Researcher: How does a binder grip a surface that mixes hydrophobic side chains, acidic patches and backbone groups in need of hydrogen bonds? That is the problem this site on a YgiT-type zinc finger protein poses for an 89-residue helical minibinder.

The target is: MKCPICEGDMERKKVPYTIGSVKLGTFEADVCSSCGEIFFTEKSSDAIDKNAKASGLWGLEKKGKIGYSGNSLIVRIPKKVAEFMKLKKGRGILIKPEDKKRLIIETE

The starting binder is: NEYAPLRSFILQYRSLLGEREAERLDDFLRGRIEEREEIKKLIRDLEAFLKELREELKDPEISEERRRDIKKAIIIIEKFIEEQKKKLQ

The predicted pose of the binder on its target:
Amino acid sequence: MKCPICEGDMERKKVPYTIGSVKLGTFEADVCSSCGEIFFTEKSSDAIDKNAKASGLWGLEKKGKIGYSGNSLIVRIPKKVAEFMKLKKGRGILIKPEDKKRLIIETE
Amino acid sequence: NEYAPLRSFILQYRSLLGEREAERLDDFLRGRIEEREEIKKLIRDLEAFLKELREELKDPEISEERRRDIKKAIIIIEKFIEEQKKKLQ
């Protein structure tokens, strides 16, 4: 099977699937030897879909708006995100931009 | 299977796509979107999404990793749209 991106040859092997830093298992995929892109098989994709939904890692995305508190900008952390990350009032954080559109917040 | 690369793309690039679009594409691939008019709407929404991705590529400040991911997404989505337009005639 040819790579959909670069039409290079592909090798079938087992590849980890992750969401962020969380590994959900290893699954069979075709990996392009030229560009390195990974294409999980249909059976692997079904298993990954089940595992990801069960993990609670999907469904955390929420649209919001930047708000104000006094003269400071604020961002409200959605309840599901706070529960998933086990965030509590008073927890220390480091805030840094990844670029002009993405903000990283690291806890502890 | 002709949709296998798109399934894998959805799984790997869910955060780039956004959950709404990822769910719609997954519904299509599972056969839950078969109506001609719904497929046309999906195509129009994906074309609007491609326009957003191309605009983001003009930003010199995005990370190289995100730039590579956007370029890959454009390739896969464009191929998907082309294939669907041929089927719709």

Modeller: All structures and binding effects here are computed predictions, not measurements. Each design is compared with its parent, the best binder so far.

Researcher: Is binding better after R30K, in the binder's second helix?

Modeller: Not better; it is predicted to be about unchanged. Lysine loses arginine's salt bridge to target D49 and stays near the like-charged target K53, so that bridge seems dispensable. The parent stays.

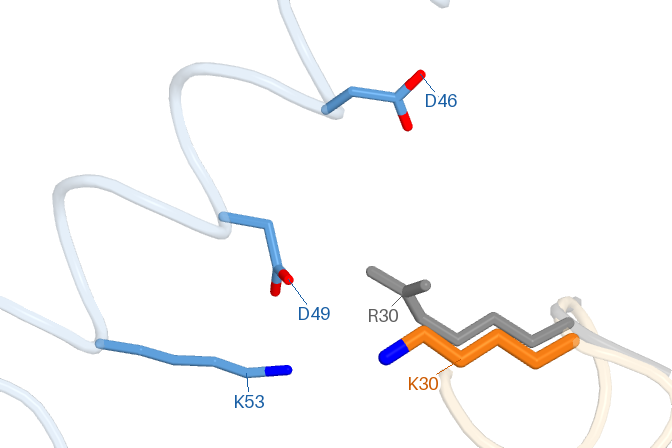
R30K near target D46, D49 and K53, with the old side chain gray, the new one orange and target residues blue. Dashes in these pictures mark polar contacts in a single prediction; a bond that most other predictions lack is treated as absent in the text.

Researcher: How would binding shift with K87R, in the fourth helix?

Modeller: It is not expected to shift. Both side chains are positive and neither has a lasting contact with the target. K87 stays.

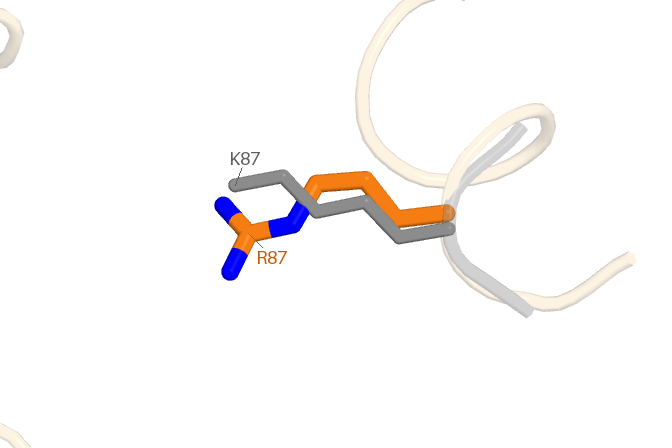
K87R, with no target residue close enough to draw.

Researcher: Does E56H, in the third helix, undermine what the parent does well?

Modeller: No, it keeps pace in the prediction, though it is not adopted. The salt bridge to target R102 goes, histidine only grazes target K101, and binder K72 stops resting against target E37. This bridge also appears to contribute little.

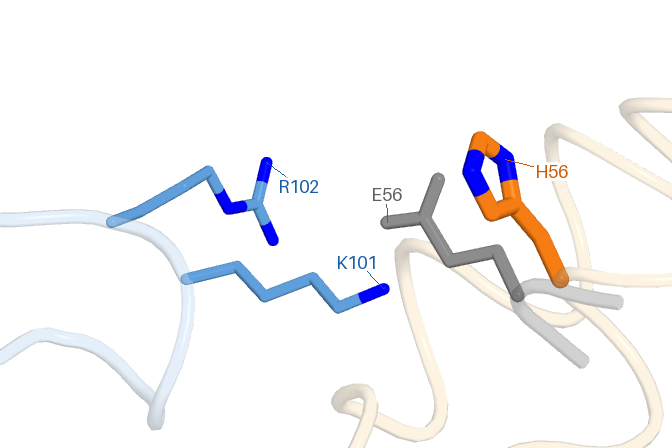
E56H with target K101 and R102.

Researcher: Do S8Q and E19S together tighten or loosen the modelled complex?

Modeller: They loosen it. In the parent, S8 of the first helix lies against target F39 and F40 and hydrogen-bonds to the backbone of I38 and F40. Binder E19, in the second helix, bonds to target loop residues G59 and E61. The new design cannot be placed reliably, and the pair does not reveal which substitution costs more.

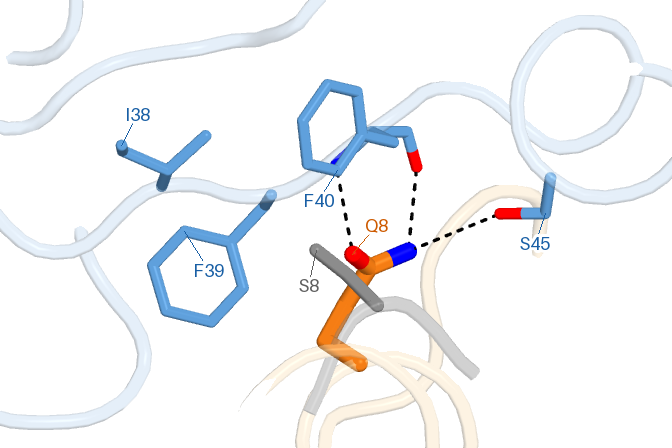
S8Q with target I38, F39, F40 and S45.

Researcher: Is binding better after R14F in the first helix plus I62P in a loop?

Modeller: No, it is predicted to be worse. Binder R14 originally leans on target W58, while I62 just brushes target D99 and R102. Phenylalanine removes a charge and proline restricts the backbone, but the new binding arrangement is uncertain, so neither can be singled out.

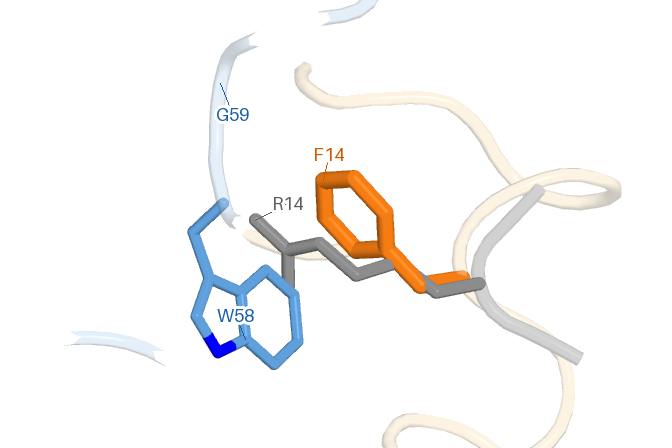
R14F with target W58 and G59.

Researcher: What happens if the binder takes on I10V, in the first helix, along with R30K?

Modeller: Binding is expected to strengthen, and this design becomes the parent. Neither I10 nor V10 steadily touches the target, and K30 here keeps the bridge to target D49, still near K53. Since R30K alone is neutral, I infer that I10V matters, alone or in combination. The contacts do not explain how.

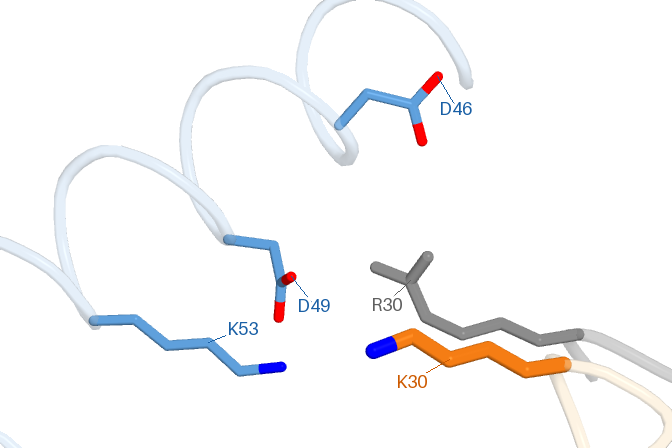
R30K with target D46, D49 and K53.

Researcher: Do S8M and Q12V, both in the first helix, undermine this parent?

Modeller: Yes, predicted binding falls sharply, and no dependable placement emerges. Binder S8 and Q12 both hydrogen-bond to the backbone of the target strand carrying I38 and F40. Hydrophobic replacements probably leave that backbone unsatisfied, though their separate effects are unknown.

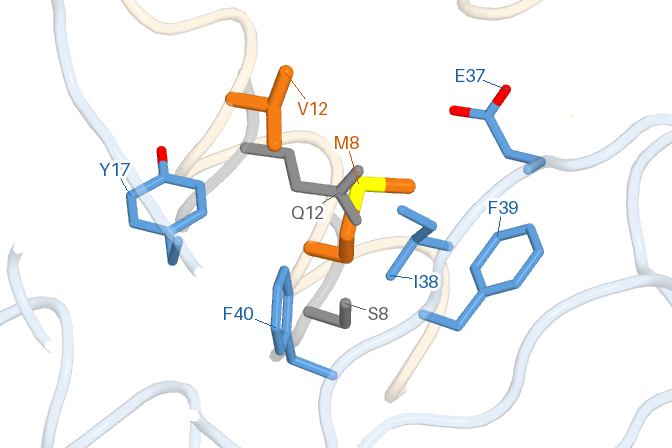
S8M and Q12V with target Y17, E37, I38, F39 and F40.

Researcher: In the model, does S8V alone tighten or loosen the complex?

Modeller: It loosens it greatly, leaving the binder's position uncertain. Serine fits beside target F39 and offers a hydroxyl to the backbone of I38 and F40. Valine is branched and has no hydroxyl, so crowding, lost bonding or both may be responsible.

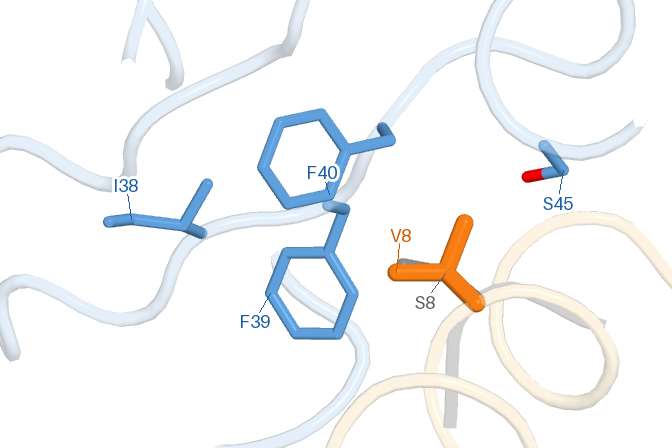
S8V with target I38, F39, F40 and S45.

Researcher: Is binding better with E19Y and D26A in the second helix, or not?

Modeller: It is computed to be worse, with no trustworthy new contacts. D26A removes a like charge near target D49, which might help, but E19Y replaces the glutamate that bonds to the backbone of target G59. That loss may dominate, although the pair cannot establish it.

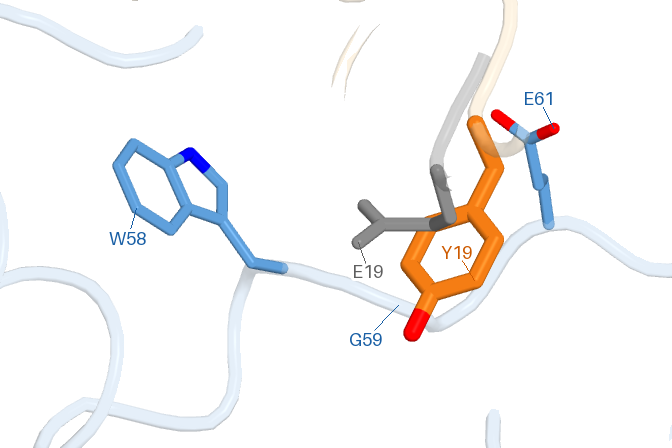
E19Y with target W58, G59 and E61.

Researcher: How would binding respond to L11A, in the first helix?

Modeller: It is predicted to strengthen, and A11 is carried forward. Leucine touches target S45, I48 and W58, and its backbone bonds to target Y17. Alanine keeps only the S45 contact. However, binder R7 gains a hydrogen bond to the target's S45 backbone and a salt bridge to D49. Binder S8 settles against target F40 while losing its bond to I38, and binder K30 is no longer close to target K53. The smaller side chain may let the helix seat more favorably.

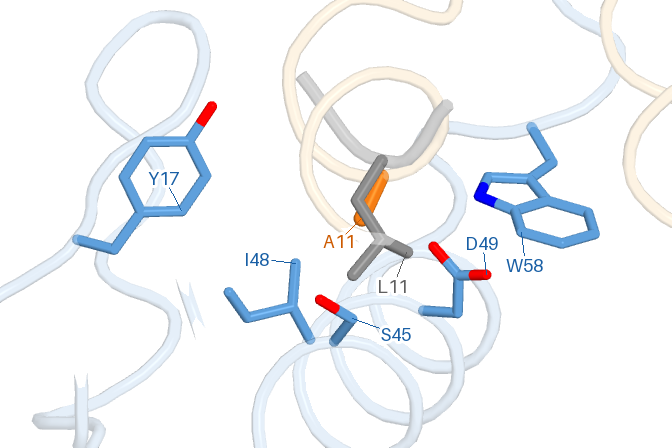
L11A with target Y17, S45, I48, D49 and W58.

Researcher: Does E21R, in the second helix, undercut what the parent achieves?

Modeller: No, it builds on it in the prediction and joins the parent. Neither residue holds a steady target contact, though binder K72 now reaches target F39. Reversing the charge might suit this acidic site or adjust the binder's helices, but either explanation is an inference.

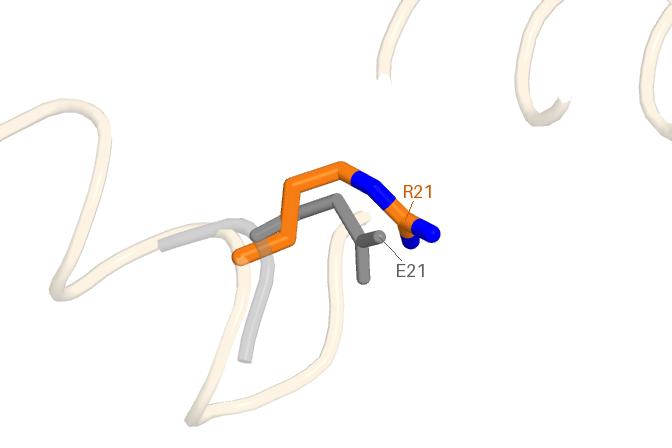
E21R, with no target residue close enough to draw.

Researcher: Does K40E, in the third helix, tighten or loosen the complex?

Modeller: Neither; modelled binding is about the same, so K40 stays. Neither side chain engages the target consistently. Binder K72 loses its contact with target F39, which suggests that this contact alone does not explain the gain from E21R.

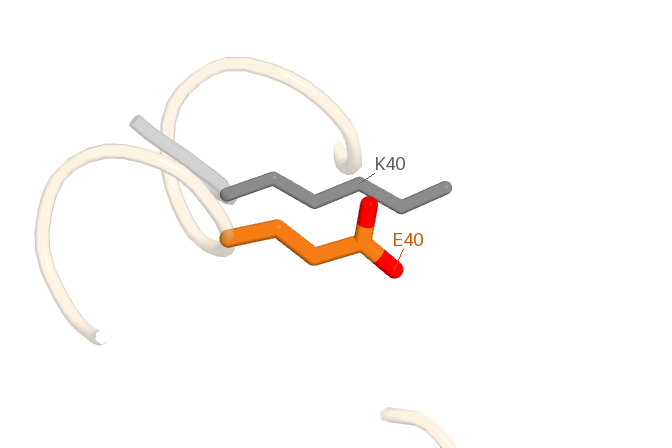
K40E, with no target residue close enough to draw.

Researcher: Is binding better after E19D?

Modeller: No, the prediction is worse. Binder E19 lies against target G59 and E61, hydrogen-bonds to the backbone of G59 and L60, and bonds through its own backbone to E61. Aspartate retains only the unfavorable closeness to E61's negative charge. Binder N1 also loses its bond to target E42. With the same charge but one carbon fewer, aspartate probably cannot reach the loop backbone.

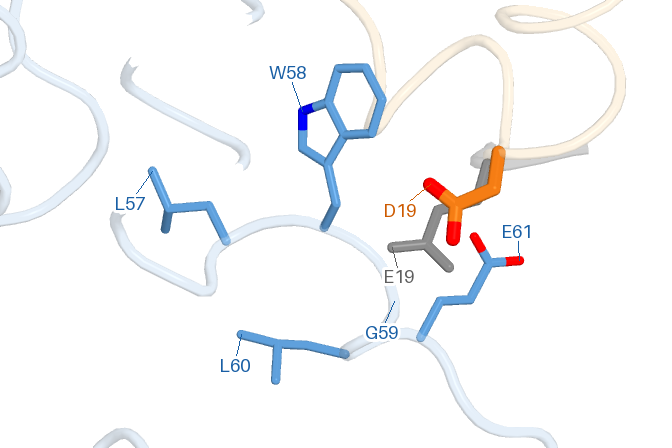
E19D with target L57, W58, G59, L60 and E61.

Researcher: How would binding shift with N1Y, at the binder's tip?

Modeller: It is expected to stay level. Asparagine's hydrogen bond to target E42 disappears and tyrosine finds no stable partner. N1 stays, but its bond looks minor and is unlikely to account for the E19D result.

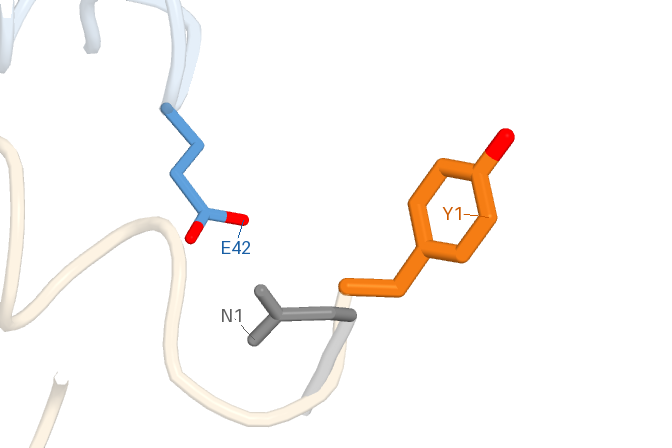
N1Y with target E42.

Researcher: Does S8Q by itself undermine the parent?

Modeller: Yes, predicted binding is far weaker, and the binder has no reliable placement. The parent's serine nestles against target F39 and F40 and bonds to the F40 backbone. Glutamine can also form hydrogen bonds, so polarity is apparently not enough. Taken with valine and the methionine design, this suggests room for only a small side chain.

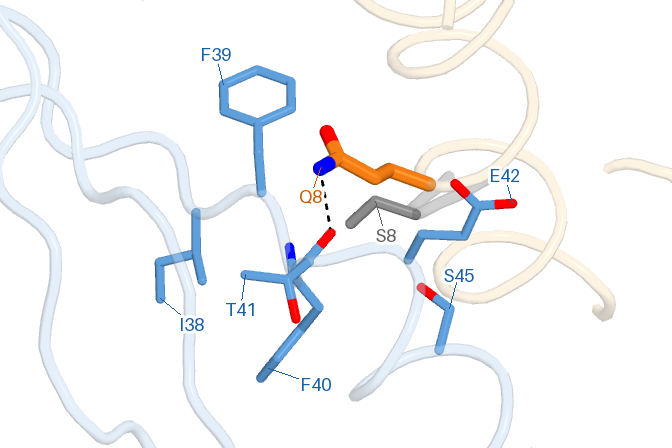
S8Q with target I38, F39, F40, T41, E42 and S45.

Researcher: And does E19S by itself tighten or loosen the modelled complex?

Modeller: It loosens it greatly. Serine hydrogen-bonds to target E61 and removes the charge repulsion, yet gives up the backbone bonds to G59 and L60. Binder K72 also leaves target F39. As with aspartate, reaching that backbone seems to be what counts, and the tyrosine design hints that length alone is no substitute for glutamate.

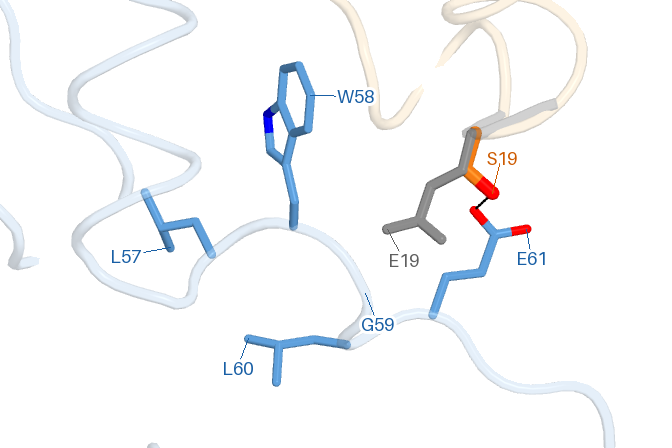
E19S with target L57, W58, G59, L60 and E61.

Researcher: Which design is best overall?

Modeller: The one carrying I10V, L11A, E21R and R30K. It is predicted to bind far better than the start, with a confidently modelled interface.

Its sequence is: NEYAPLRSFVAQYRSLLGERRAERLDDFLKGRIEEREEIKKLIRDLEAFLKELREELKDPEISEERRRDIKKAIIIIEKFIEEQKKKLQ

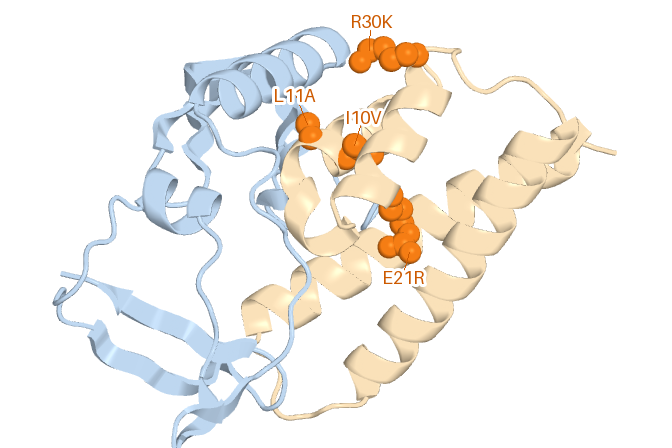
The final complex, with the target pale blue, the binder pale orange and side chains that differ from the start as orange spheres.

Researcher: So what does this target want from a binder?

Modeller: The predictions favor side chains that fit its exposed backbone: a small serine at binder position 8 for target F40, and a full-length glutamate at 19 for target G59 and L60. Binder Q12 also bonds to the backbone at target I38, though its contribution is not isolated. Around these, positive R7 and K72 pair with the target's acids, R7 with D46 and D49 and K72 with E37. Binder R14 rests on target W58, while nonpolar P5, I75 and I76 cover target P4, F39 and I5.

The predictions also favor alanine over leucine at 11, arginine at 21, and V10 together with K30. Positions 1, 40, 56 and 87 tolerate the substitutions tried. The changes to avoid are enlarging position 8 and shortening position 19, even to relieve a like-charge repulsion.